# Mutations in a minibinder against Citrobacter Rhs

The target was the type IV secretion protein Rhs from Citrobacter.

Target sequence: MVGKAEYHTLHLMTIGEIAMVRPYFHDTVEYFKVWIHCDSWIPFELQSVDGMTPGNDIYILPEKYESDFSKATNINHQQLFMHEFTHVWQHQKGMNTKLRGMYSWVADYTYNIGSPFISYSMEQQAQIISDYWTISEHGYDRWLLDSFCRQKEVEYPIILRLYHETLAMFPYYEF

Starting minibinder sequence: MEQEEEVTVNQAQFKKLIKIFRAYYELYGEDDDDEWEVEIYDEDGNLLESLDQYEVGGLEEEDFDKYADVDNFKLIIRSN

Structure prediction before any mutation:
């Protein structure tokens, strides 16, 4: 049982976690630099979101933290991990993830898929990758339930094509 | 690399956001080389404040008592 005994602990990415993200991020992230913390990044009473990722450090609140996200039984925890890991990729590309982390709780995460990836906000980008992971690994019905994509009446083959168009160059961008 | 994002917040969200910026500054501000700024607008598009990261870090809750009649703020956040 996961609980407060794990609070203030951390781990480097496990082999399973690297295997989970590598199909999406390939060689564009220095995986060995990434720490996952069972902790809040700002004072606990101020943190409204389950995860915050300043730089190469992913902070997950105890209720959602896993010592190995690749072995999580709750796929919502894996979705959170994919979302937060995308912020690591953004950081290593030179985006300001610390500033973003401070206002992420008021940002709009919803989107219509099909535009160029770089045209989305930083939170939308992270949610797009998490939702694409969901549809790829768990199928369309799960994506309909969990996804932040607004196009829930659009058929599966069309949604996949739109993701492939949006993600055509991902993860290989120069900013 | 320049980045710009827009968020809309009500009074309560705005005050909490200021607390978060201050907490960040107190915990990490000395070691942060990032340059960013915030422009704050009312609902009619009037610019109320234009602040850099140091000015935001120094805000007190009382500093926005003068905007108590503004229901929603639009923030334009820019970074290099």

All structures and binding outcomes described here were predicted by computation, and none was measured in an assay.

## E5L, D34S and W36I

The first candidate combined E5L in strand 1, D34S in a loop and W36I in strand 2, and was predicted to be deleterious. In the starting binder, E5 hydrogen-bonded to target Y103 and the backbone of target M122, D34 hydrogen-bonded to target N96, and W36 rested against target L99. The mutant could not be placed reliably on the target, so its contacts were unknown, and no single mutation could be blamed. The starting design remained the baseline.

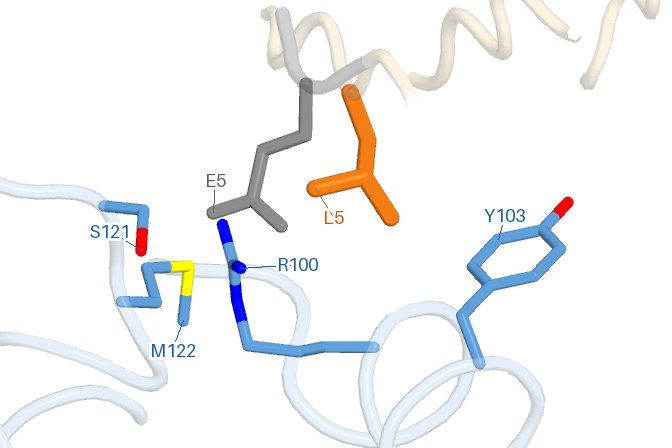
E5L is shown with target R100, Y103, S121 and M122, with the old side chain in gray, the new one in orange and target residues in blue. Dashes in these pictures mark polar contacts in a single prediction; the text goes by what most predictions agree on, which may be fewer bonds.

## I77F

I77F, in strand 4, was favored by the calculation. Both side chains lay against target L99 and Y103, but the larger aromatic ring probably covered this hydrophobic surface more fully. Elsewhere, binder E5 gained packing with target S121 and M122, and binder F21 with target L99, while binder M1 and K19 lost contact with target M95 and L46, respectively. I77F joined the baseline.

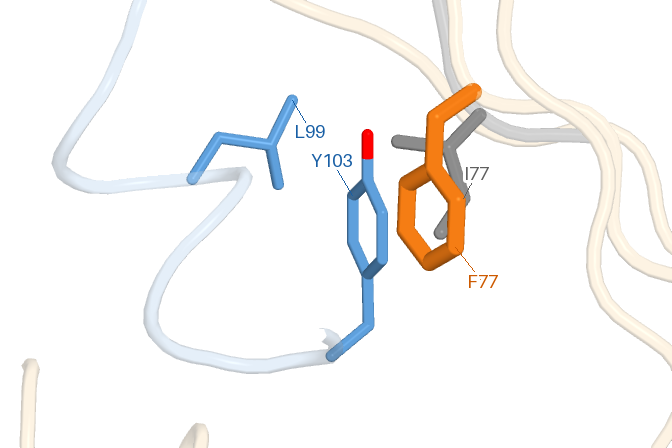
I77F is shown with target L99 and Y103.

## E30F

Predicted binding was essentially unchanged by the loop mutation E30F. Neither glutamate nor phenylalanine made lasting contact with the target. The neighboring binder residue D31 gained a salt bridge to target K98, without evident benefit, and the mutation was not kept.

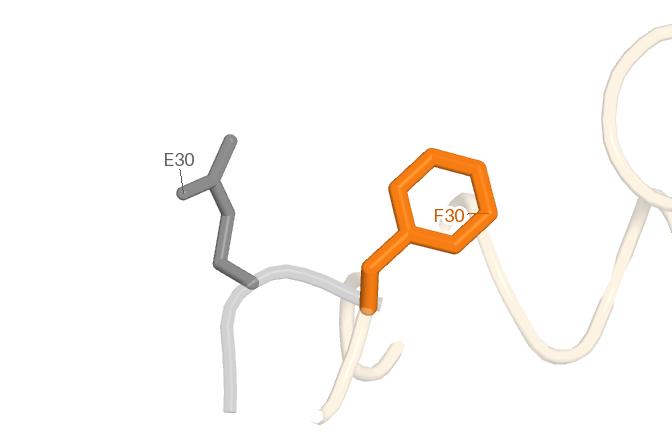
E30F is shown with the old binder laid onto the new pose and no target residue close enough to draw.

## I20T

I20T, in helix 1, was expected to reduce affinity. Isoleucine sat among target I42, L46, M102 and W105, whereas threonine reached only M102. A shorter side chain bearing a hydroxyl was probably a poor match for such nonpolar surroundings. The baseline kept I20.

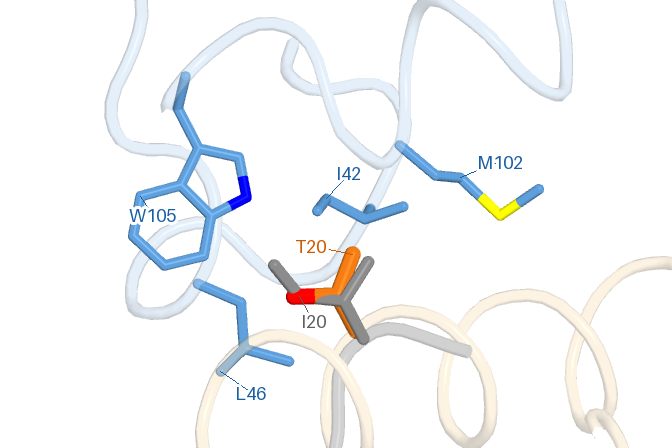
I20T is shown with target I42, L46, M102 and W105.

## Y24V

Predicted affinity was higher with Y24V, one turn further along helix 1. Valine touched target W41 and M102, as tyrosine had, which suggested that a compact hydrophobic group fitted here more comfortably than a bulky ring. Binder K19 regained contact with target L46, and binder F21 lost contact with target L99, but these shifts did not clearly explain the gain. Y24V was carried forward alongside I77F.

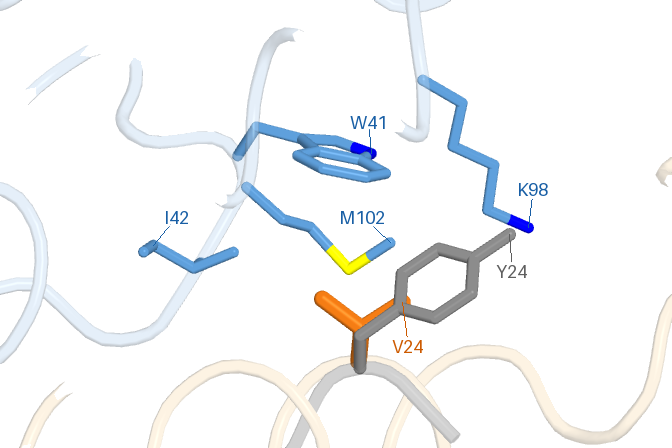
Y24V is shown with target W41, I42, K98 and M102.

## I20T in the presence of V24

On the updated baseline, I20T was disfavored by the calculation. This time threonine retained target I42 as well as M102, but it still lacked isoleucine's contacts with L46 and W105. The agreement across both backgrounds suggested that position 20 needed enough nonpolar bulk to span this patch. The baseline did not change.

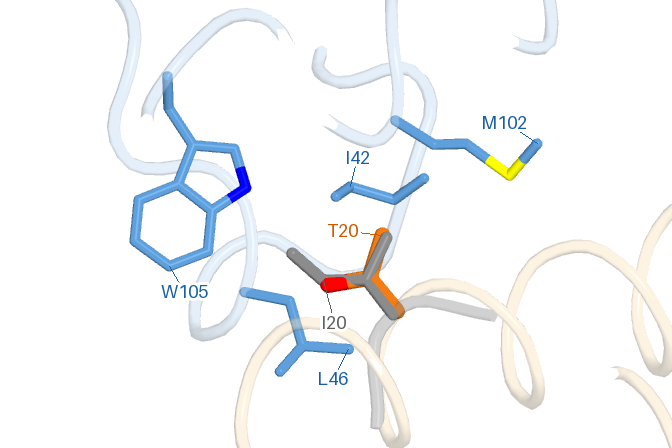
I20T is shown beside target I42, L46, M102 and W105.

## D71K

The charge reversal D71K was predicted to be neutral. This loop position had no persistent target contact as either aspartate or lysine, which probably explained why its charge mattered little. D71 was retained.

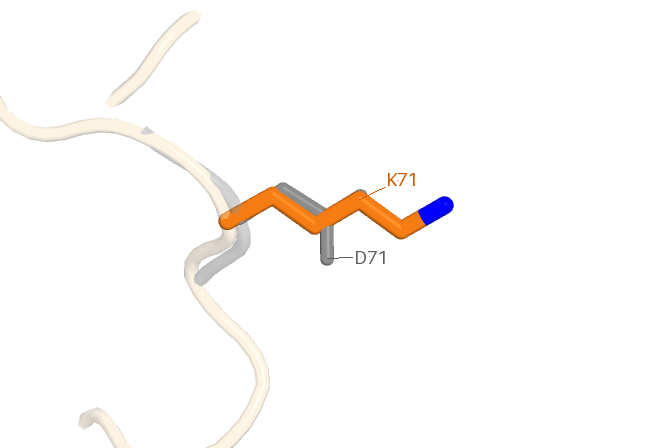
D71K is shown with no target residue near enough to draw.

## E30F, E35D and L51Y

This candidate joined the loop mutations E30F and E35D to L51Y in strand 3, and predicted binding was improved. Where E30 had not engaged the target, F30 now lay against target K98 and M102, whose side chains both offered nonpolar surface to a ring. The backbones of binder G29 and D34 also gained hydrogen bonds to target K98 and N96, respectively. Positions 35 and 51 had no stable target contacts before or after.

The contacts pointed toward F30, but E30F alone had been neutral earlier. The intervening Y24V might have made room for the ring, or the accompanying mutations might have shifted the loop; no candidate separated these possibilities. All three mutations entered the baseline.

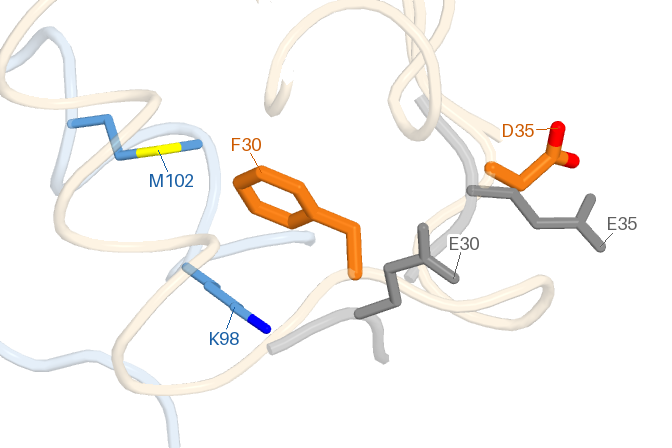
E30F and E35D are shown with target K98 and M102.

## E5D, L75V and N80Y

Together, E5D in strand 1, L75V in strand 4 and N80Y at the C-terminus were expected to enhance affinity. The shorter D5 kept the hydrogen bond and packing with target Y103 but no longer reached target S121 or the M122 backbone. Positions 75 and 80 stayed out of the interface.

Binder D33 gained packing and a salt bridge with target K98, while binder D34 lost its own salt bridge to K98 and its backbone hydrogen bond to target N96. Binder L17 also lost contact with target W105. This exchange did not clearly account for the improvement, and no mutation could be credited individually. The set was carried forward.

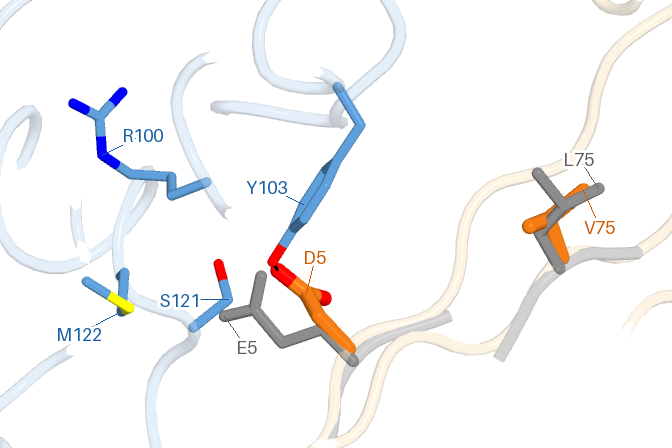
E5D and L75V are shown with target R100, Y103, S121 and M122.

## L27I, F30E and F77I

Predicted affinity was lower when L27I in helix 1 was combined with the reversions F30E and F77I. I27 still touched target P43, and I77 still touched target L99 and Y103, but E30 gave up the ring's contacts with target K98 and M102. K98 also lost its hydrogen bond to binder G29 and its packing with binder D33, and binder K16 lost a hydrogen bond to the backbone of target L46.

A new salt bridge from binder D5 to target R100 and contact between binder M1 and target G94 apparently did not compensate. Removing the phenylalanines was a plausible cause given the earlier candidates, although the effect of L27I was not isolated. None of these mutations was kept.

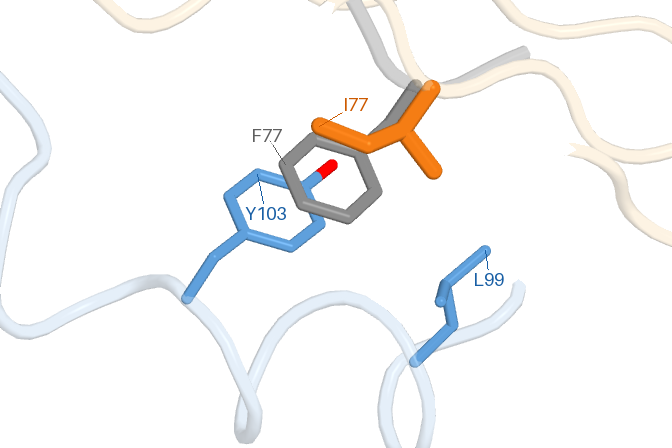
F77I is shown with target L99 and Y103.

## L27A

L27A, in helix 1, was predicted to be deleterious. Leucine had leaned on the nonpolar ring of target P43, and alanine appeared too short to maintain that contact. Binder D33 also lost its packing and salt bridge with target K98, so the cost may have extended into the adjoining loop. L27 stayed in the baseline.

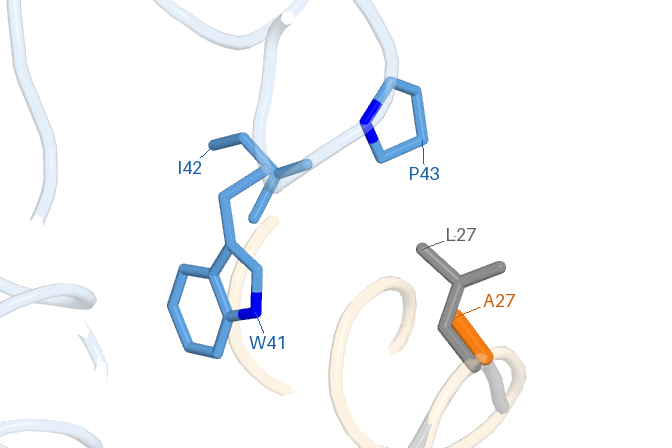
L27A is shown with target W41, I42 and P43.

## L17K

With L17K in helix 1, predicted binding was sharply reduced. Leucine had been in contact with target Y103, whereas the lysine variant yielded no dependable model of the complex. Forcing a charge into a hydrophobic position could have disrupted the interface or the binder's own core, but there were no reliable new contacts to test either idea. The mutation was dropped.

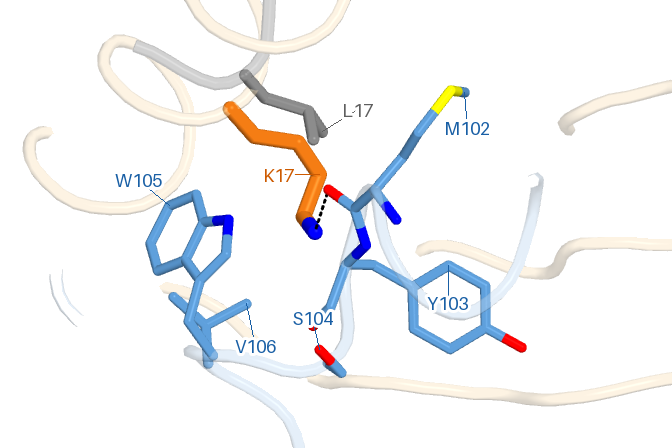
L17K is shown with target M102, Y103, S104, W105 and V106.

## D34L

The loop mutation D34L left predicted affinity about the same. Aspartate only grazed target G94 and N96 in this baseline, while leucine settled against N96. A nonpolar side chain probably had little to gain from this polar partner, and the baseline kept D34.

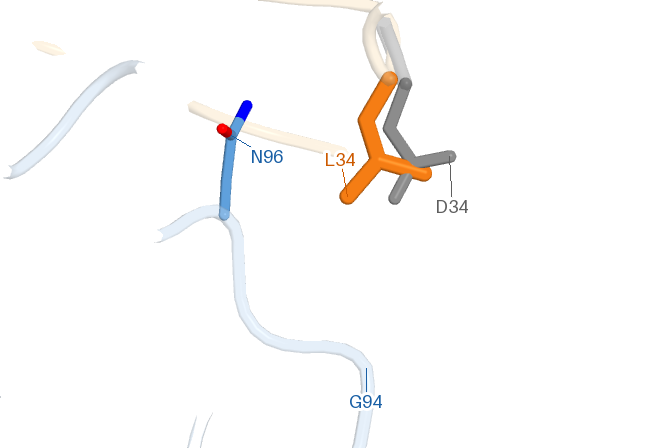
D34L is shown with target G94 and N96.

## D34N

At the same position, D34N was neither favored nor disfavored by the calculation. Asparagine replaced aspartate's marginal contacts with packing and a hydrogen bond to target N96. That bond may have done little more than replace bonds to water. The mutation was not adopted.

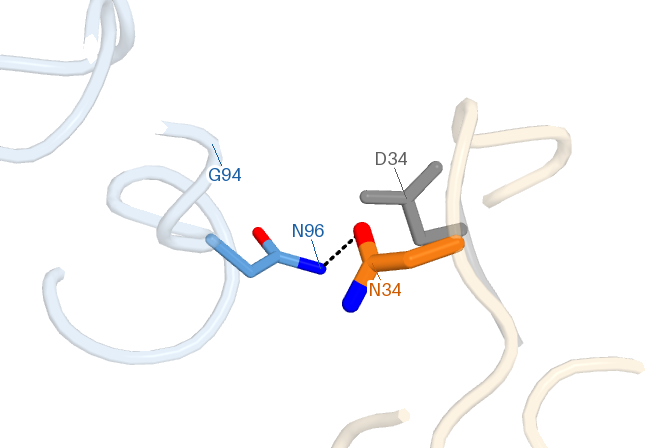
D34N is shown with target G94 and N96.

## F77M

F77M, in strand 4, was strongly disfavored by the calculation. Methionine touched target L99 and Y103 just as phenylalanine had, so the contact partners alone did not explain the size of the loss. The salt bridge to target K98 moved from binder D33 to D34, D33 lost its packing there, and binder M1 gained contact with target G94 and M95. Since isoleucine had also fared worse than phenylalanine, the site probably rewarded a broad, rigid ring beyond simple hydrophobicity. F77 was retained.

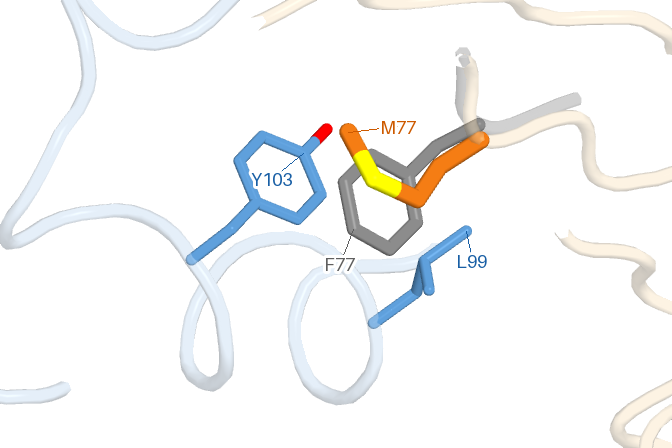
F77M is shown with target L99 and Y103.

## The final design

The best design was the candidate that introduced E5D, L75V and N80Y, and it also carried the earlier Y24V, E30F, E35D, L51Y and I77F. Its predicted binding was greatly improved over the starting design, and its interface was modelled with confidence.

Final minibinder sequence: MEQEDEVTVNQAQFKKLIKIFRAVYELYGFDDDDDWEVEIYDEDGNLLESYDQYEVGGLEEEDFDKYADVDNFKVIFRSY

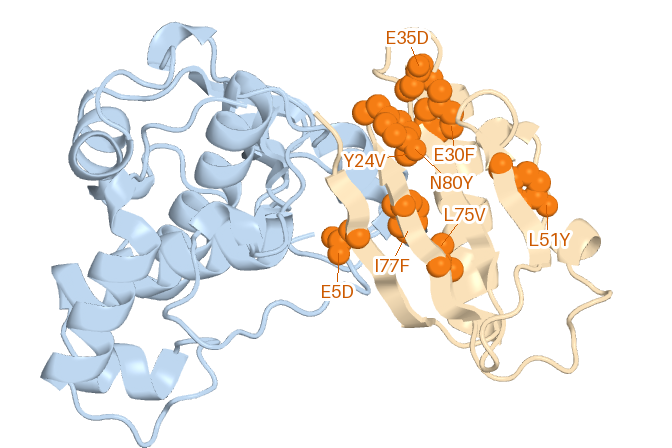
The whole final complex is shown with the target in pale blue, the binder in pale orange and the side chains that differ from the start as orange spheres.

## What the predictions favored against this target

The predictions favored a largely hydrophobic binder face with side chains sized to each site. On helix 1, they preferred leucine at 17 against target Y103, isoleucine at 20 among target I42, M102 and W105, a compact valine at 24 against target W41 and M102, and a leucine at 27 long enough to reach target P43. On strand 4, they preferred an aromatic ring at 77 against target L99 and Y103.

Support was less direct for F30 against target K98 and M102, and for D5 hydrogen-bonding to target Y103, because both were favored only in combinations. Binder D33 paired with target K98, Y28 with target W41, and W36 with target L99 and M102, but none was mutated alone.

The calculations argued against a charge at binder position 17, a small polar residue at 20, truncation at 27, and isoleucine or methionine at 77. They gave no reason to reverse the charge at 71 or to pursue extra contacts from position 34 to target N96.